The target is PhoB from Helicobacter, a transcriptional regulatory protein of the phosphate regulon. Its site is made of several helices and nearby loops, with nonpolar patches set among charged side chains. The binder is a helical minibinder of 85 residues.

Target sequence: MIFVVDDENDLRELIQYTLSTKDLASKGFDNPLEMLNELNKLDSKDLPKLILLDVGLPQISGIDTLKKLKQKSHTRDIPVIMLTAKNSEIDKVNGLDGGADDYITKPFGVLELLARVNAVLRRNNALAADEYSFKEVVLNPKTHTVSVANEPVSLTFKEFELLELFLSKPNLVFTREQLLDSIWGSEFQTRTVDVHINTLRTKLGDTGKYIKTIRGVGYKVAE

Starting binder: SEEEARDRVEDELNEVYLTPDPEERVRMLSEIIDRVTKAEEAREPMIRMIIMVAKDAVLDAFNAREYRAAAKAYRLLQRAEGELQ

All structures and binding changes here are computed predictions, and none has been checked by measurement. Each trial makes one or two swaps in the binder and is compared with the current lead, which at first is the starting design.

## Trial 1: F62L and Y67D

I only have budget for variants that improve binding. Does F62L with Y67D qualify?

Prediction: It doesn't; binding is about flat. Binder F62 lies against target L11, L14, I15, F108 and V110, of which leucine keeps only L14 and V110. Binder Y67 touches target L11 and P107 and hydrogen-bonds to the F108 backbone, while aspartate hardly reaches that loop. The contacts don't explain why these losses are tolerated.

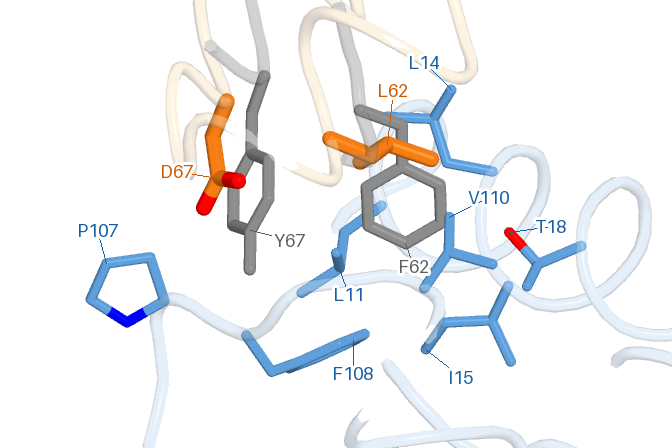
F62L and Y67D, with old side chains gray, new ones orange, and target residues including L14, F108 and V110 blue. Each close-up shows one of several predicted models, with close polar atoms joined by dashes; a bond that most other predictions lack is treated as absent in the text.

## Trial 2: N63H and Y74H

What effect do N63H and Y74H have on affinity?

Prediction: No discernible effect. Binder N63 hydrogen-bonds to the backbone of target V110 and L111. Histidine gives up those bonds but stays against target V110 and F157. At binder position 74, histidine keeps the contact with target Y17 and adds E13, so one swap may offset the other.

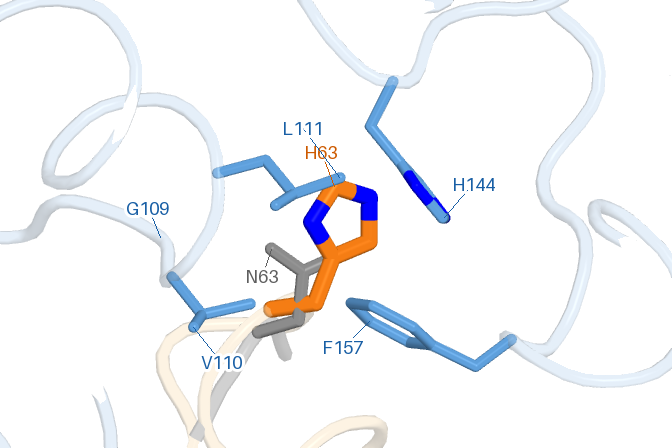
N63H beside target V110, L111 and F157.

## Trial 3: R48E and N63R

Is binding worse or better with R48E and N63R?

Prediction: Worse. Binder R63 trades asparagine's bonds to target V110 and L111 for one to the L155 backbone. Binder position 48 still touches target E187, but now puts an acid beside an acid. Either change could be responsible.

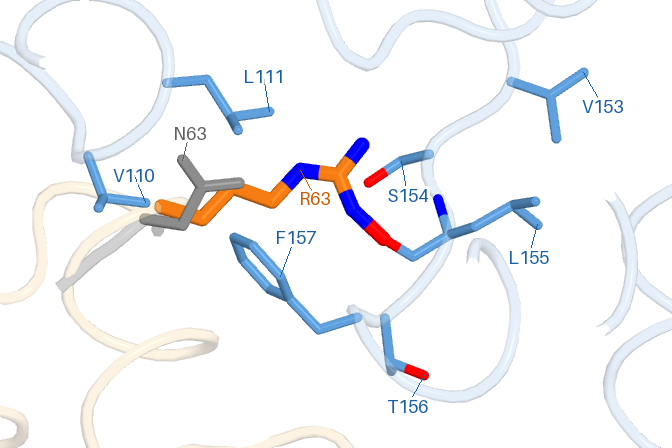
N63R among target V110, L111, L155 and F157.

## Trial 4: R65A and L77M

In what direction, if any, do R65A and L77M move binding?

Prediction: It stays roughly put. R65, in a binder loop, lies along target P107 to G109, bonds to the P107 backbone and forms a salt bridge with E112. Alanine only touches P107. Binder M77 meets target Y17 as leucine does. The arginine's polar contacts may be worth little against competing water.

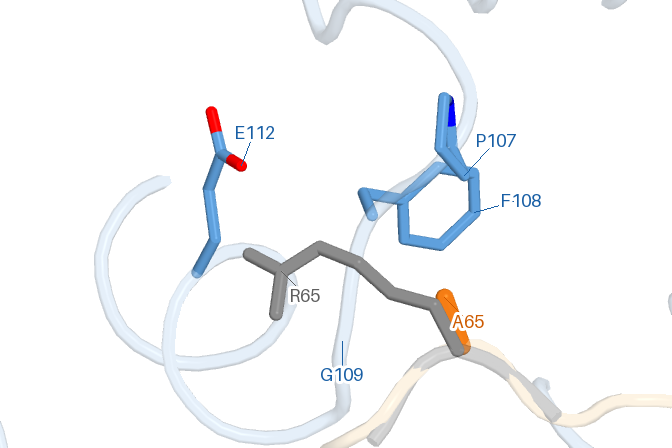
R65A near target P107, F108, G109 and E112.

## Trial 5: P45D and N63F

Is it true that P45D with N63F leaves binding unaffected?

Prediction: No, binding drops. Binder F63 retains asparagine's neighbours, target V110, L111 and F157, but its ring cannot replace the hydrogen bonds to the backbone. Binder position 45 only grazes target E187 before and after. That makes N63F the likelier cause, though the added acid could contribute.

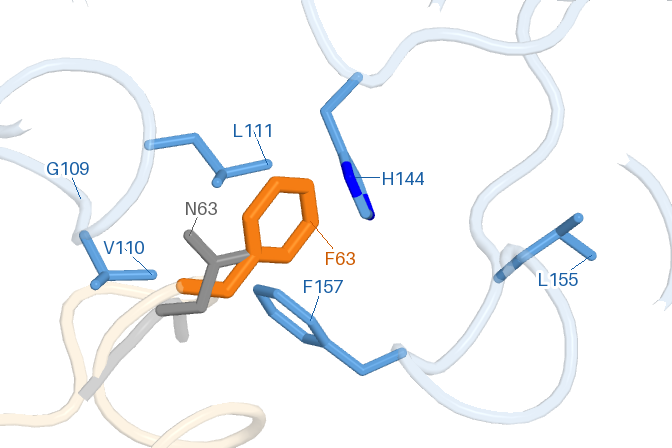
N63F with target V110, L111 and F157.

## Trial 6: D7Q and L59R

Does the variant with D7Q and L59R gain or lose affinity?

Prediction: It gains affinity and becomes the current lead. In binder helix 3, L59 touches target Y17, V110 and F157. Arginine keeps F157 and forms a salt bridge with target E161, despite the positive K158 nearby. In binder helix 1, Q7 loses aspartate's hydrogen bond and salt bridge to target R191, and binder E10 also parts from R191. The new charge pair may help, but neither swap is tested alone.

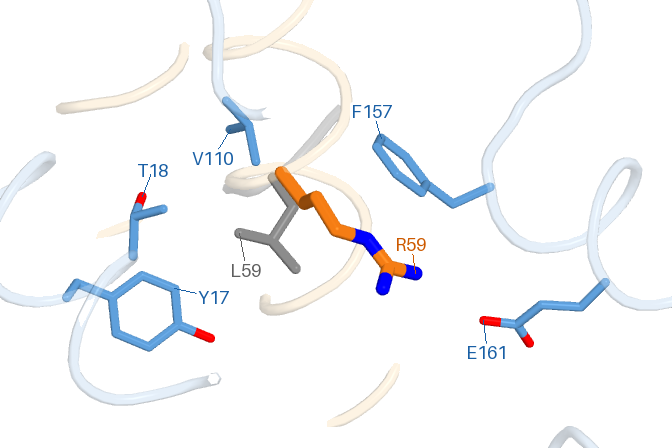
L59R among target Y17, V110, F157 and E161.

## Trial 7: V58Y and N63W

If I can only afford improvements, does V58Y with N63W qualify?

Prediction: It doesn't; binding goes down sharply. Binder W63 leaves target V110 and L111, losing the backbone bonds, and rests on H144 and F157. Binder Y58 loses valine's contact with target Y17, and binder F62 comes away from target L11, I15 and F108. The bulky rings probably disturb how helix 3 sits.

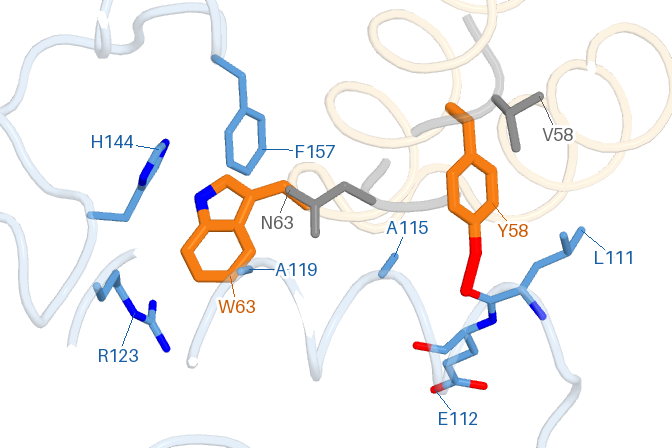
N63W and V58Y with target residues including L111, H144 and F157.

## Trial 8: N14L

How does N14L affect affinity for the target?

Prediction: Affinity decreases. N14, in binder helix 1, touches target T192 and V195 and hydrogen-bonds to T192. Leucine keeps both neighbours and adds target R191, but cannot make the bond. In this setting that loss may outweigh the gains, which include a restored salt bridge from binder E10 to target R191.

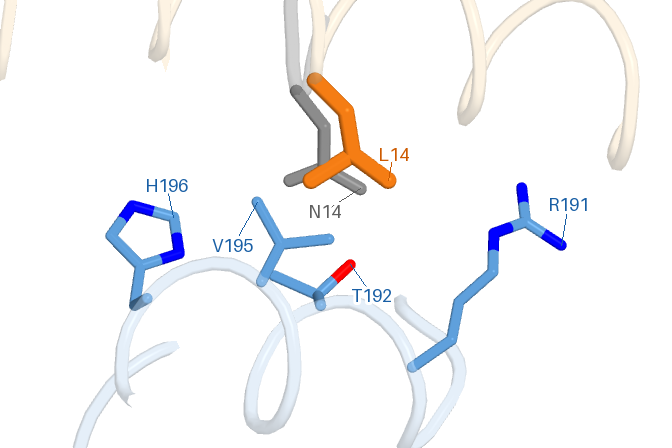
N14L facing target R191, T192 and V195.

## Trial 9: D60E

Is binding to the target worse or better with D60E?

Prediction: Better, so the swap joins the current lead. In binder helix 3, D60 only hydrogen-bonds to the backbone of target F157. Glutamate keeps that bond and also settles against target T156 and F157. Since the charge is the same, the extra reach is the likely benefit.

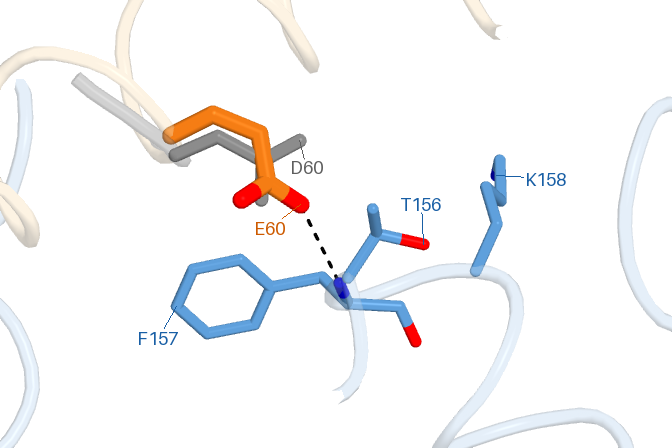
D60E beside target T156, F157 and K158.

## Trial 10: Q7W and D56Y

Which way, if any, do Q7W and D56Y move binding?

Prediction: Downward. Binder Y56 touches target T156 and K158 but lacks aspartate's salt bridge to K158, and binder R59 loses its pairing with target E161. Binder W7 only brushes target R191, where glutamine rests against it. The lost charge pairs are a plausible cause, though the swaps are not separated.

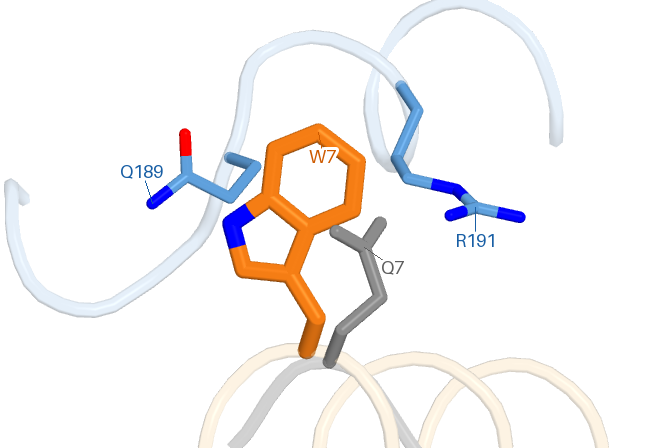
Q7W near target Q189 and R191.

## Trial 11: P45S and R59M

Is it true that P45S and R59M leave binding unaffected?

Prediction: Yes, essentially unaffected. Binder M59 gives up the salt bridge to target E161, keeps F157 and adds target Y17, T21 and V110. Binder S45 hydrogen-bonds to target E187, which proline scarcely reaches. These gains may make up for the missing charge pair.

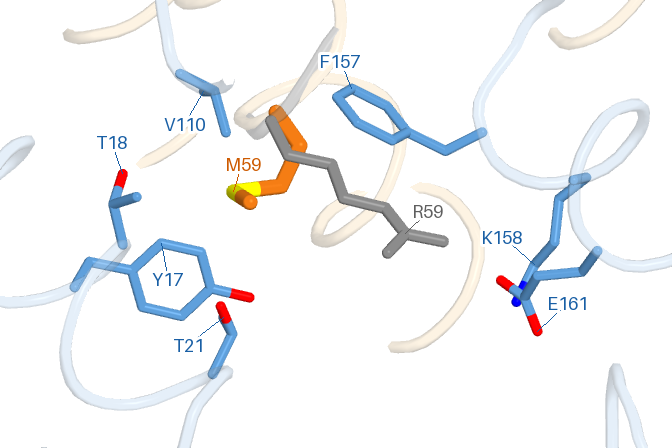
R59M among target Y17, T21, V110, F157 and E161.

## Trial 12: E10S

Does the E10S variant gain or lose affinity?

Prediction: Neither; affinity is about unchanged, and the swap is not kept. Binder E10 lies against target F188 and Q189 and hydrogen-bonds to T192 and the Q189 backbone. The short serine makes almost no contact here. Glutamate's bonds may only just repay the cost of removing water from its charge.

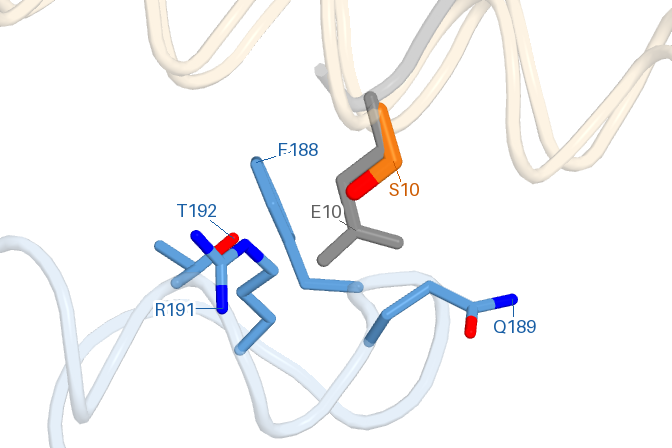
E10S near target F188, Q189 and T192.

## Trial 13: N63F and A71L

My budget covers only gains in binding. Does N63F with A71L qualify?

Prediction: It doesn't; binding falls steeply. Binder F63 adds contact with target H144 but loses the backbone bonds to V110 and L111, and binder F62 slips off target L11 and I15. Binder L71 touches target D10 as alanine does. Added bulk at either position may unsettle the fit.

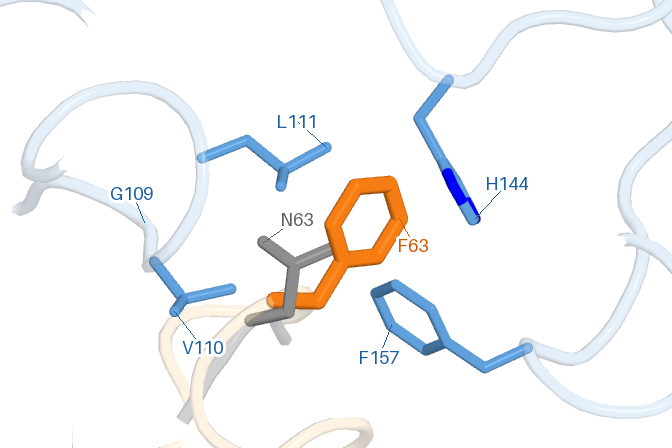
N63F among target V110, L111, H144 and F157.

## Trial 14: E10S and N14L

What do E10S and N14L together do to affinity?

Prediction: Affinity increases, and both swaps enter the current lead. Binder L14 again exchanges the hydrogen bond to target T192 for packing across R191, T192 and V195. This time binder S10 keeps glutamate's contacts with target F188 and Q189, including the backbone bond, and binder L13 also reaches F188.

Alone, E10S is predicted to be neutral, and N14L harmful in an earlier lead. The swaps therefore seem to depend on each other, perhaps because a small, uncharged neighbour lets leucine and its helix settle more comfortably.

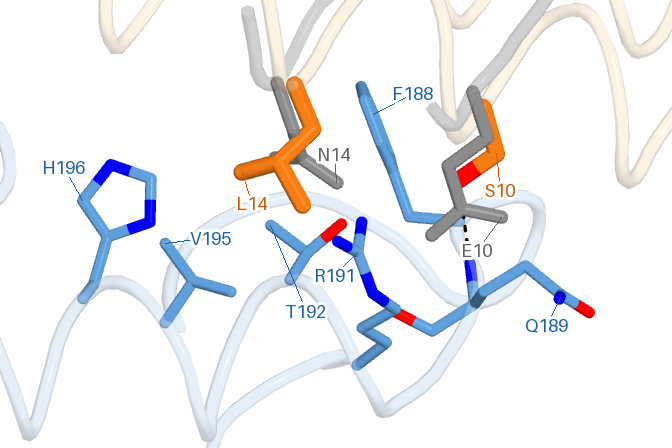
E10S and N14L facing target F188, Q189, R191, T192 and V195.

## Trial 15: V58N

In what direction, if any, does V58N move binding?

Prediction: Downward. Valine and asparagine both touch target Y17 from binder helix 3, but with the swap binder F62 loses target I15. A polar amide probably suits this nonpolar patch less well than valine does.

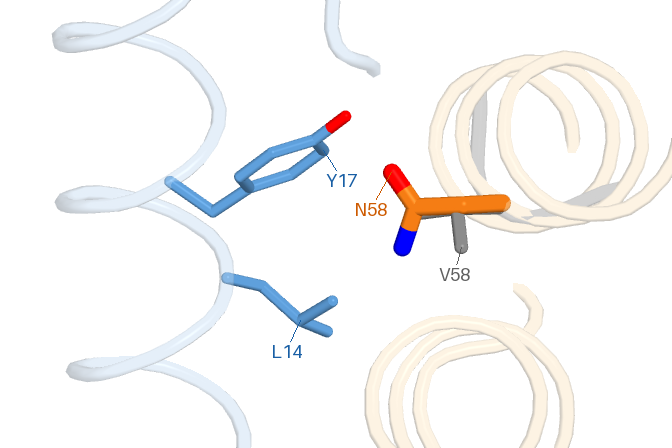
V58N beside target L14 and Y17.

## Trial 16: M52A and R75H

Is it true that M52A with R75H leaves binding unaffected?

Prediction: No, binding drops a long way. Binder M52 spans target K158 and F188, whereas alanine reaches only F188. In binder helix 4, R75 forms salt bridges with target D10 and E13, which histidine loses. Reduced packing and lost charge pairing could both contribute.

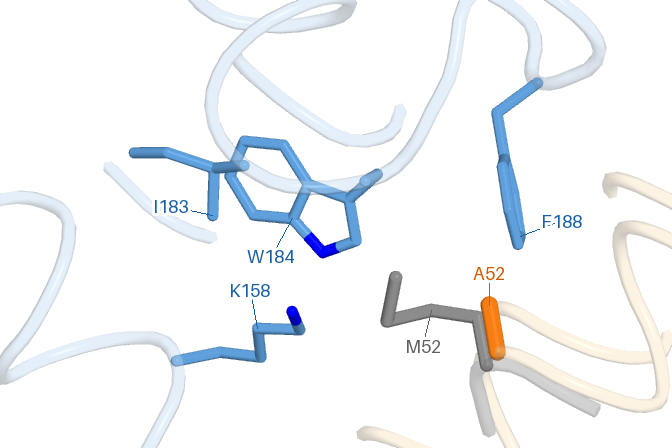
M52A among target K158, W184 and F188.

## Trial 17: E60D

Does the E60D variant gain or lose affinity?

Prediction: It loses a great deal. Binder E60 lies against target T156 and F157 and bonds to the F157 backbone, while aspartate now hardly reaches F157. Binder S10 also loses target F188. This reversal of trial 9 supports the inference that length matters at binder position 60.

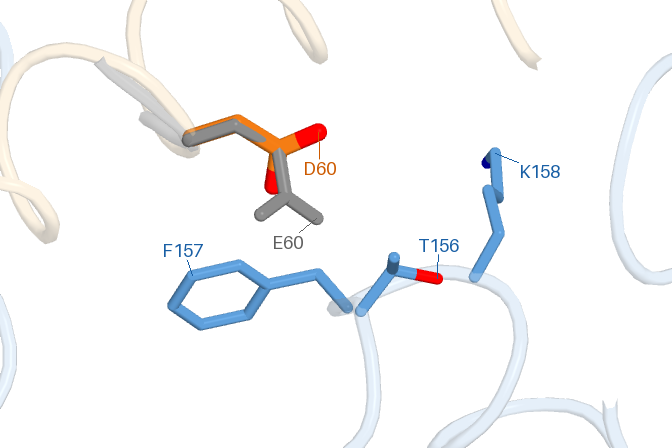
E60D beside target T156, F157 and K158.

## The resulting design

Which design comes out best overall?

It is the lead from trial 14, carrying D7Q, E10S, N14L, L59R and D60E. It is predicted to bind far better than the start, and its interface is modelled with confidence.

Final binder: SEEEARQRVSDELLEVYLTPDPEERVRMLSEIIDRVTKAEEAREPMIRMIIMVAKDAVREAFNAREYRAAAKAYRLLQRAEGELQ

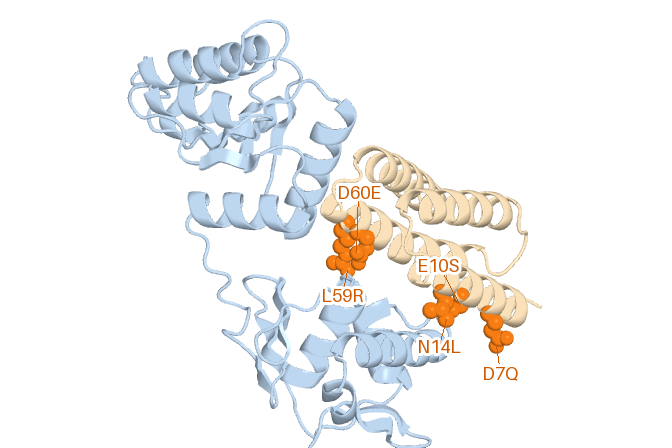
The whole final complex, with the target pale blue, the binder pale orange and side chains that differ from the start as orange spheres.

## What the target wants

What do the predictions favor in a binder?

In binder helix 3, they most clearly favor glutamate at 60, long enough to lie against target T156 and F157 while bonding to the backbone. They also favor nonpolar valine at 58 against target Y17. Binder position 59 accepts arginine paired with target E161, and apparently methionine too. Binder position 63 seems to need a compact polar residue: asparagine bonds to the backbone of target V110 and L111, and histidine is tolerated alongside Y74H.

In binder helix 1, they favor serine at 10 and leucine at 14 as a pair, facing the target stretch from F188 to V195. Evidence from paired swaps suggests keeping binder M52 against target F188, binder D56 opposite target K158, and binder R75 opposite target D10 and E13. Binder positions 62, 65 and 67 tolerate the smaller residues tried, despite their broad contacts.

The predictions argue against shortening binder E60, putting asparagine at 58, or introducing leucine at 14 while glutamate remains at 10. They also disfavor every variant tried with arginine, phenylalanine or tryptophan at binder position 63, although each comes with a second swap.